Engineer: The starting design is a nanobody against bacterial oxalyl-CoA decarboxylase.

The target sequence is: MNAAKPYAKAAFRVNQPQDLGIALARAIRVSVSGRPGGVYLDLPANVLAATMEKDEALTTIVKVENPSPALLPCPKSVASAISLLAKAERPLVILGKGAAYSQADEQLREFIESAQIPFLPMSMAKGILEDTHPLSAAAARSFALANADVVMLVGARLNWLLAHGKKGWAADTQFIQLDIEPQEIDSNRPIAVPVVGDIASSMQGMLAEFENKTHLRLRWCGAIF

The nanobody sequence is: DVQLVESGGGLVQAGGSLRLSCAASGFTISDYYTNWGRQAPGKGREWVSGINGEGGNTAYAKSVKGRFTISRDNAKNTLYLQMNNLKPEDTALYYCARMDLMSYMGAYWGQGTQVTVSS

The two are predicted to dock like this:
């Protein structure tokens, strides 16, 4: 049971055979909720060897419906994120594995295209938008990181692959971070605007707020000034 | 000196077609991300379509996909927007823009060309 915890998102032990159904349902919900991850289910020998009447056993099966319900972000956080992006001269979106796992591809595409903000996919986020998309900054990764003044991290942390938000970044770069888990915020550098919630819901809220502020729609095209 | 000059706008009936041109000078159009935007009366500016410099890959706003086609002629240093099956809601001032994603030097755009679609 506890031996797996350093290597898994969660670990559960089933002590009785009638609990297997609910334990499996809980494991499924935990594995796909928040930040997805592997879950360990410990089945002792007495549980593995046990038998139950078929009708009784079927009543213990728990159907998992909507195992990761949407967590809506705070509207003030969404508004603050759009306000900071409205001030940016060199905005950049970084797509992390959290964005890939959230199935927010359509919302991300609509926001990036509407706001005309260049993006960089991290390795696990390749495929959210096509590599050939005209707003991809992948061919100029180092230059984009060094020059961006406002960076929106979507399901991405400032890990060692991003030099922990330090080396290779401008000293005054401000960060917006969208993540489903509050403990993922502020890993290595202060985050000016944390947005905690389901990534797809957060992006949809940001798109709605962006459309409400019509001057932002064409900032990269100079429409605001 | 970077300049972008739009032309080809006009009055057209719903269901009709127009082709907009954007003559670029002071830079090579195939080296940059260029795009079309529009601004309807009483509305903010809206991105319509873009084409990157390398590879000529395109993207379209949801409202125009399937009806509009962005293209360019590198020999003439000119960006185009072919607009088919025009609707009254396509009525706007259309402008082209250049964005330098590699240098973050900002955007340049023209003064625009008016498209009016009558019902």
């Amino acid at each position: 049971m506890n031996a797996a915890k350093p290597y898994a998102k969660a670990a559960f032990r089933v002590n009785q055979p009638q609990d297997l159904g609910i334990a499996l349902a809980r494991a499924i919900r935990v594995s796909v909720s928040g930040r997805p991850g592997g879950v360990y289910l410990d089945l002792p020998a007495n549980v593995l060897a046990a038998t139950m009447e078929k009708d009784e056993a079927l009543t213990t099966i728990v159907k998992v419906e909507n195992p990761s319900p949407a967590l809506l972000p705070c509207p003030k956080s969404v508004a603050s994120a759009i306000s900071l992006l409205a001030k940016a001269e060199r905005p950049l979106v970084i797509l992390g594995k959290g964005a890939a796992y959230s199935q927010a591809d359509e919302q991300l595409r609509e926001f990036i295209e509407s706001a005309q903000i260049p993006f960089l996919p991290m390795s696990m986020a390749k495929g959210i938008l096509e590599d050939t998309h005209p707003l991809s900054a992948a061919a100029a990764r180092s230059f984009a990181l060094a020059n961006a003044d406002v960076v929106m991290l979507v399901g991405a942390r400032l890990n060692w692959l991003l030099a922990h938000g330090k080396k290779g970044w401008a000293a005054d770069t401000q960060f917006i971070q969208l993540d489903i888990e509050p403990q993922e915020i502020d890993s290595n550098r202060p985050i000016a605007v944390p947005v905690v919630g389901d990534i797809a819901s957060s992006m949809q809220g940001m798109l709605a707020e962006f459309e409400n502020k019509t001057h932002l729609r064409l900032r990269w095209c100079g429409a605001i000034f | 000196d970077v300049q972008l000059v739009e032309s080809g706008g006009g009055l057209v009936q719903a269901g009709g077609s127009l082709r907009l041109s954007c003559a670029a000078s002071g830079f090579t159009i195939s080296d940059y991300y260029t795009n079309w935007g529009r601004q309807a009366p009483g509305k903010g500016r809206e991105w319509v379509s873009g084409i990157n410099g390398e590879g000529g890959n395109t993207a379209y706003a949801k409202s125009v996909k399937g009806r509009f086609t962005i293209s360019r002629d590198n020999a003439k240093n000119t960006l185009y927007l072919q607009m088919n099956n025009l609707k009254p809601e396509d009525t706007a001032l259309y402008y082209c823009a250049r964005m330098d994603l590699m240098s973050y030097m900002g955007a340049y755009w023209g003064q625009g060309t008016q498209v009016t679609v009558s019902s």

How does it sit on the target?

Analyst: All structures and outcomes here are computational predictions, not measurements. Numbering runs sequentially along each chain and follows no antibody scheme.

The binder's Y33 and W47 both hydrogen-bond to target Q116, while its N52, N57 and A59 lie along the target loop T132 to P134. In CDR3, L101 rests against target P118 and L135, and Y104 against target R90 and P118. Framework residues R45 and W109 meet the target's C-terminal stretch.

Engineer: What does G50→L in CDR2 do?

Analyst: It ranks far lower than the start. G50 only grazes target P134, and with leucine there is no reliable pose. Glycine may leave room for that loop which a branched side chain takes away.

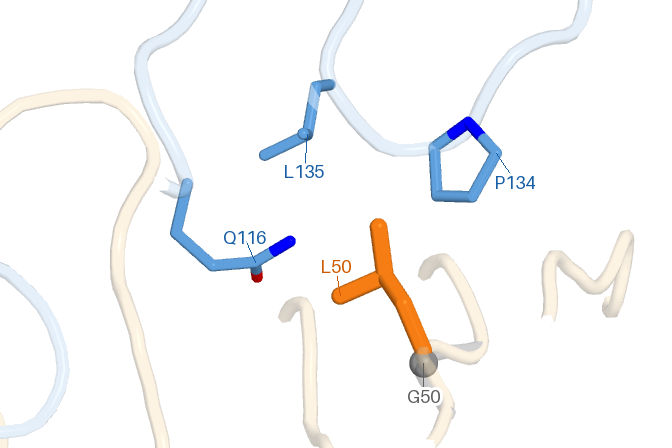
G50→L overlaid on the earlier pose, with the old residue gray, the new one orange, and target Q116, P134 and L135 blue. Only one of the repeated predictions is pictured each time, with dashes for its possible hydrogen bonds; the discussion ignores those that don't recur across predictions.

Engineer: And Y33→W in CDR1 with Y104→F in CDR3?

Analyst: This variant is expected to be a much weaker binder, and its placement is uncertain. Y33 hydrogen-bonds to target Q116, and Y104 to the backbone of target P91. Both rings stay aromatic but lose their hydroxyls, and either change could be responsible.

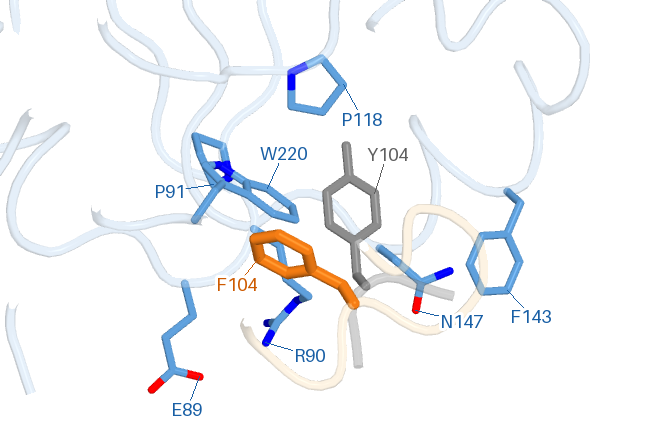
Y104→F overlaid on the earlier pose, with target R90, P91 and P118.

Engineer: What about A97→I, at the base of CDR3?

Analyst: It is predicted to be strongly deleterious. A97 has no consistent target contact in the starting design, so the contacts don't explain why isoleucine leaves no dependable pose.

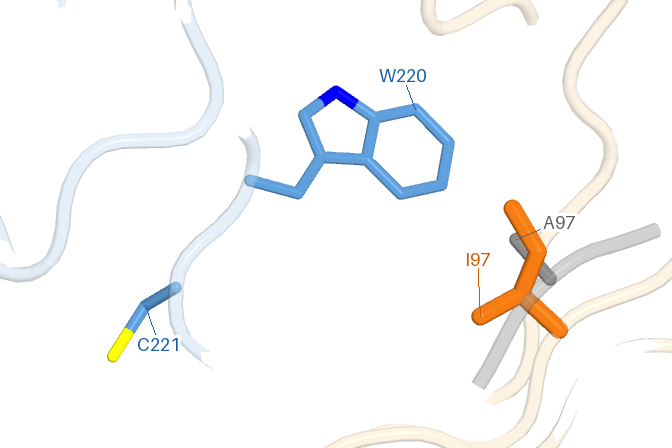
A97→I with target W220 and C221.

Engineer: Further along CDR3, how do M102→G and S103→F fare?

Analyst: Together they are expected to hurt badly. M102 leans on target A140, S103 brushes target F143, and the variant cannot be placed confidently. Lost methionine packing or added bulk next door could be the cause.

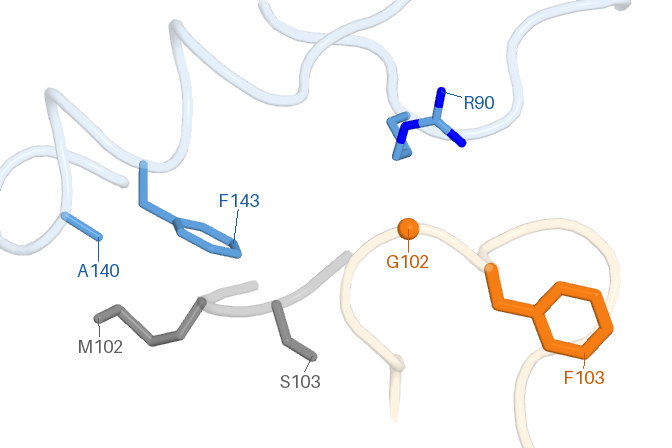
M102→G and S103→F overlaid on the earlier pose, with target R90, A140 and F143.

Engineer: What of Y33→A with A59→V in CDR2?

Analyst: The pair ranks far lower, so the start remains the current lead. No clear pose emerges. Alanine cannot reproduce Y33's hydrogen bond or its reach across target Q116, P134 and L135, though valine's effect beside target H133 and P134 can't be separated out.

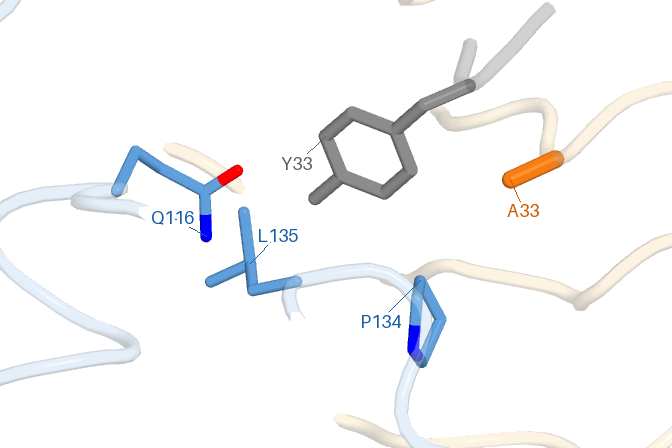
Y33→A with target Q116, P134 and L135.

Engineer: And A59→Y alone?

Analyst: That is predicted to be beneficial, and it becomes the current lead. Tyrosine keeps alanine's packing against target H133 and P134 and adds a hydrogen bond to target E130, which plausibly rewards a long ring with a polar tip. The pose also shifts. Binder Y104 gains target F143, while Y33 leaves target L135, N57 leaves target T132, and W47 loses its hydrogen bond to target Q116.

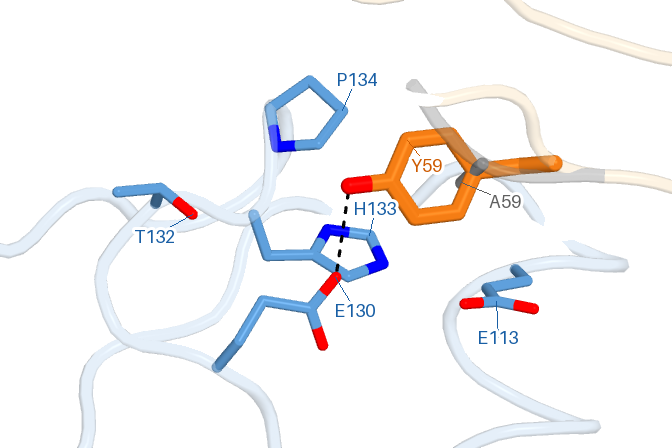
A59→Y with target E130, H133 and P134.

Engineer: With Y59 in place, what do Y33→W and S103→F do?

Analyst: They are expected to give a much weaker binder, with no trustworthy pose. In the current lead, Y33 holds target Q116 and P134, while S103 has no stable partner. Both substitutions add bulk that may not fit, but neither is seen alone.

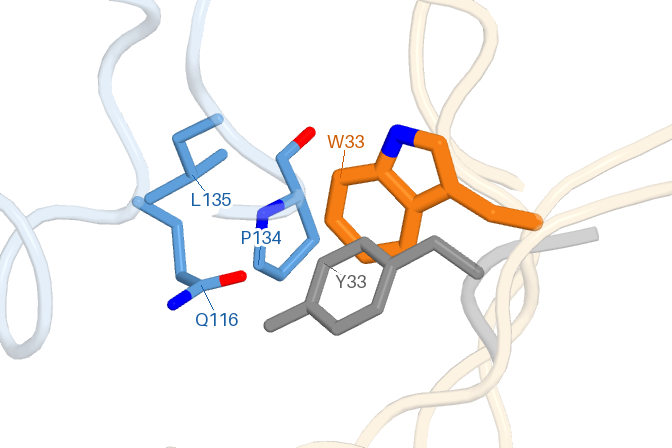
Y33→W with target Q116, P134 and L135.

Engineer: How about L101→F with A107→G, both in CDR3?

Analyst: This combination ranks far below the current lead. L101 nestles against target P118, L135 and W220, and A107 touches target A223, whereas the variant has no convincing pose. A rigid ring might fit poorly, or glycine might loosen the loop.

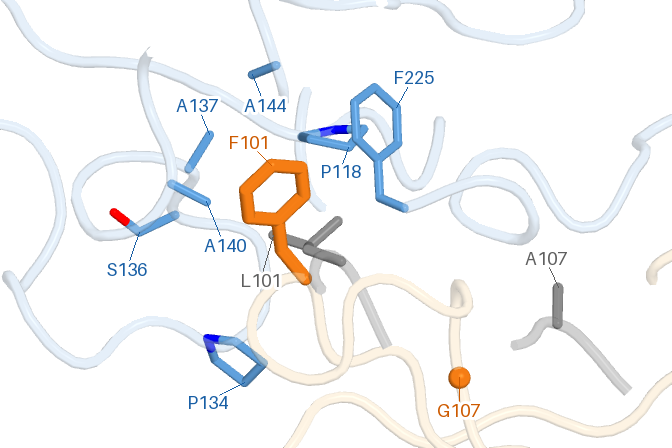
L101→F and A107→G with target P118, A137, A140 and F225.

Engineer: And S103→G with M105→A in the same loop?

Analyst: These are expected to help, and both join Y59 in the current lead. Neither position does much directly: G103 just reaches target W220, and A105 gives up methionine's faint contact with target C221. Nearby, binder M102 gains target P118 and A137 as L101 leaves target P118 and L135. Smaller residues may let CDR3 settle differently, though neither can be credited alone.

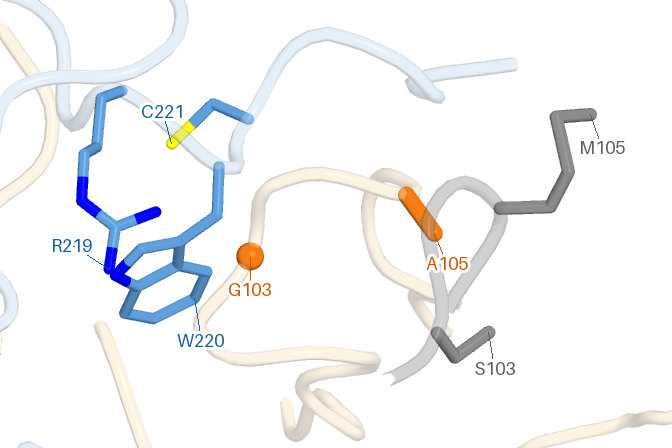
S103→G and M105→A with target R219, W220 and C221.

Engineer: What happens with Y59→M?

Analyst: It is predicted to be highly deleterious. Methionine still lies against target H133 and P134 and adds target E113, but the hydrogen bond to target E130 disappears. Binder W47 loses target E113, and K62 gains a salt bridge to target E211. This suggests that packing alone at position 59 cannot replace tyrosine.

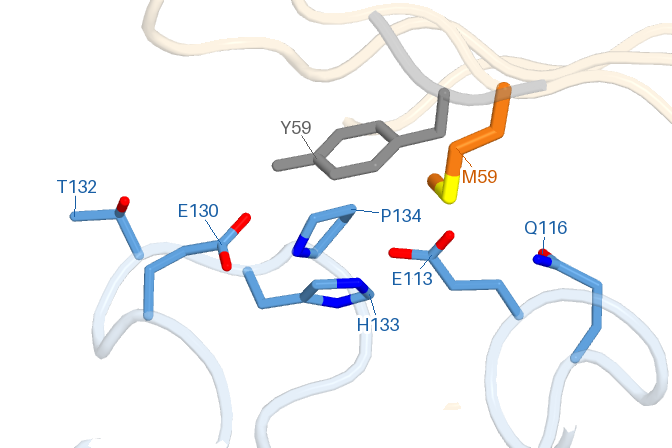
Y59→M with target E113, E130, H133 and P134.

Engineer: And Y59→R together with N35→W in CDR1?

Analyst: That variant ranks far lower. Arginine trades tyrosine's contacts for a salt bridge to target E113, but sits near the similarly charged target R109. Binder N35 rests on target W220, whereas W35 only skims target Q116 and L218. The pose shifts, and although binder N57 gains a hydrogen bond to target E130, N52 and Y104 lose theirs to the backbone of target T132 and P91. Either substitution could drive this.

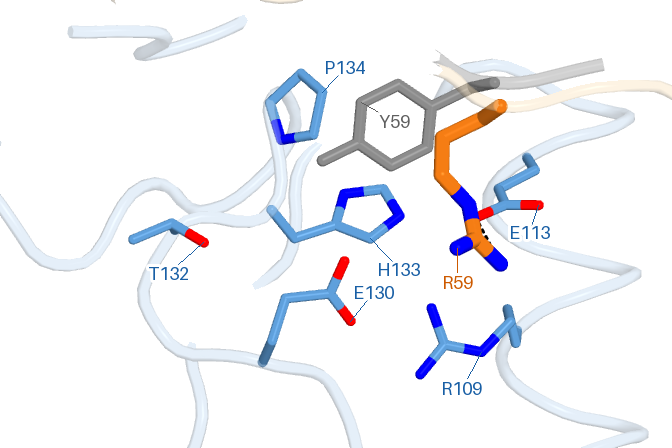
Y59→R with target R109, E113 and E130.

Engineer: What about N52→L in CDR2 with Y104→W?

Analyst: A much weaker binder is expected. Leucine stays against target P134 but cannot make asparagine's hydrogen bond to the target T132 backbone. Tryptophan touches more of the target, including L92, and keeps the backbone bond to target P91 while losing that to R90. Binder Y33 also stops packing against target Q116. Extra hydrophobic contact apparently doesn't repay these losses.

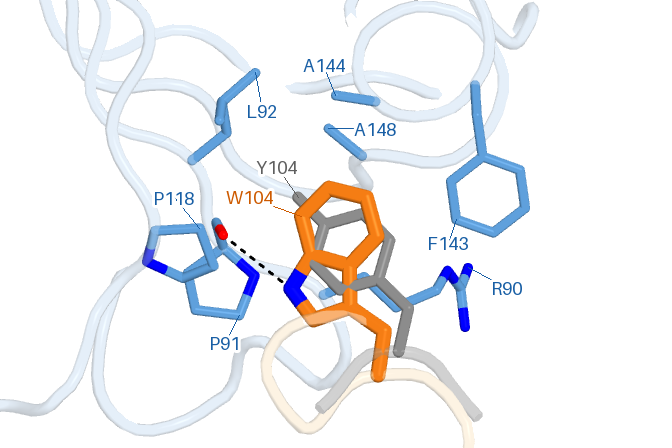
Y104→W with target R90, P91, L92 and F143.

Engineer: How does N52→D do by itself?

Analyst: It is expected to hurt greatly, and no reliable pose remains. Aspartate is about asparagine's size, but it is charged and lacks the amide donor. That suggests the bond to the target T132 backbone needs a donor, or that negative charge is unwelcome here.

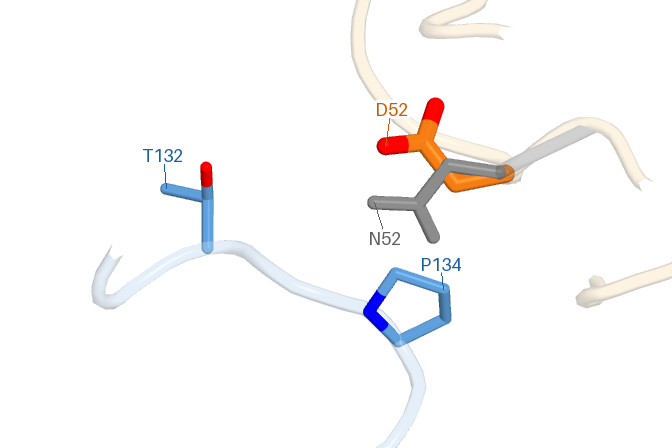
N52→D overlaid on the earlier pose, with target T132 and P134.

Engineer: And N52→E with G103→E?

Analyst: The pair is predicted to be severely deleterious, leaving the placement unresolved. Position 52 again loses the amide that bonds to target T132, and a long acid replaces the glycine beside target W220. Their shares can't be separated.

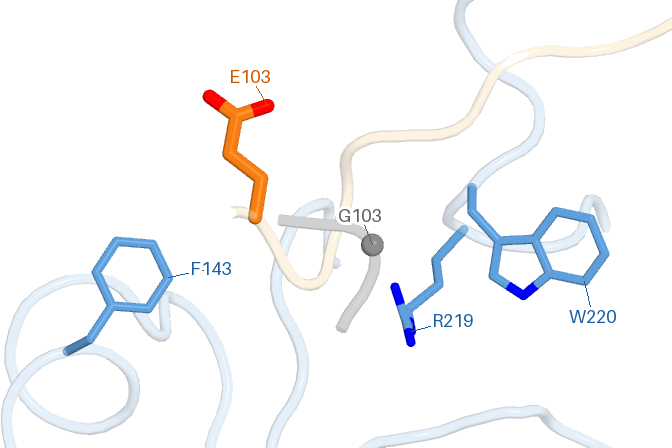
G103→E overlaid on the earlier pose, with target F143, R219 and W220.

Engineer: What does Y104→P do?

Analyst: It ranks lower than the current lead. Y104 bonds to the backbone of target R90 and P91 and spreads over target P118, F143, A144, N147 and A148. Proline merely grazes target F225 in a shifted pose. Binder M99 picks up target I224 and L101 regains target L135, but M102 loses target P118. Losing the aromatic anchor probably outweighs the gains.

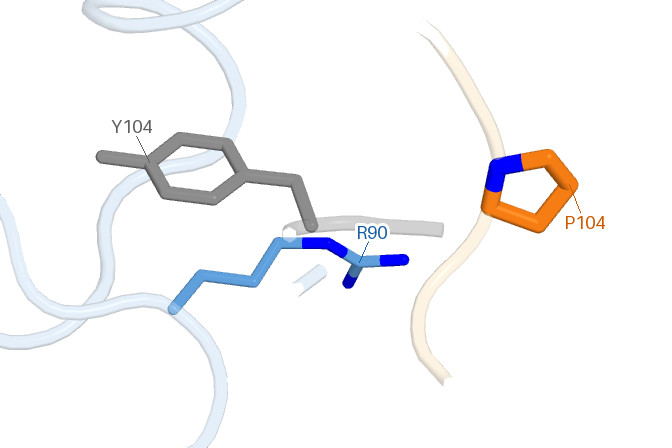
Y104→P with target R90, the earlier binder overlaid on the new pose.

Engineer: Which design is best overall?

Analyst: The one carrying A59→Y, S103→G and M105→A. It ranks far higher than the start, and its interface is predicted with moderate confidence.

Its sequence is: DVQLVESGGGLVQAGGSLRLSCAASGFTISDYYTNWGRQAPGKGREWVSGINGEGGNTYYAKSVKGRFTISRDNAKNTLYLQMNNLKPEDTALYYCARMDLMGYAGAYWGQGTQVTVSS

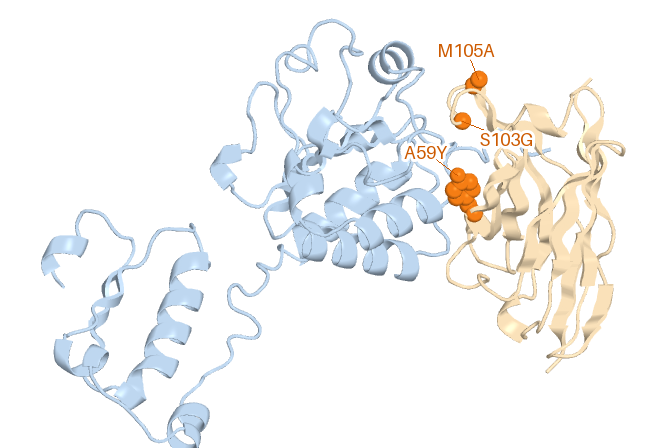
The final complex, with the target pale blue, the binder pale orange, and the side chains that differ from the start as orange spheres.

Engineer: So what does this target want from a binder?

Analyst: The predictions favor side chains that both pack and hydrogen-bond along the target's loops: Y59 to target E130, N52 to the target T132 backbone, and Y104 to the backbone of target R90 and P91. Y33 at target Q116 fits that pattern, though it changes only in pairs. Around these, the binder's hydrophobic W47, M99, L101, M102 and W109 cover target P118, L135, F143 and W220.

They also favor small residues at binder positions 50 and 97, and at 103 and 105 taken together. They disfavor an acid at 52, methionine at 59 and proline at 104, and give no support for trading hydrogen bonds for more hydrophobic bulk.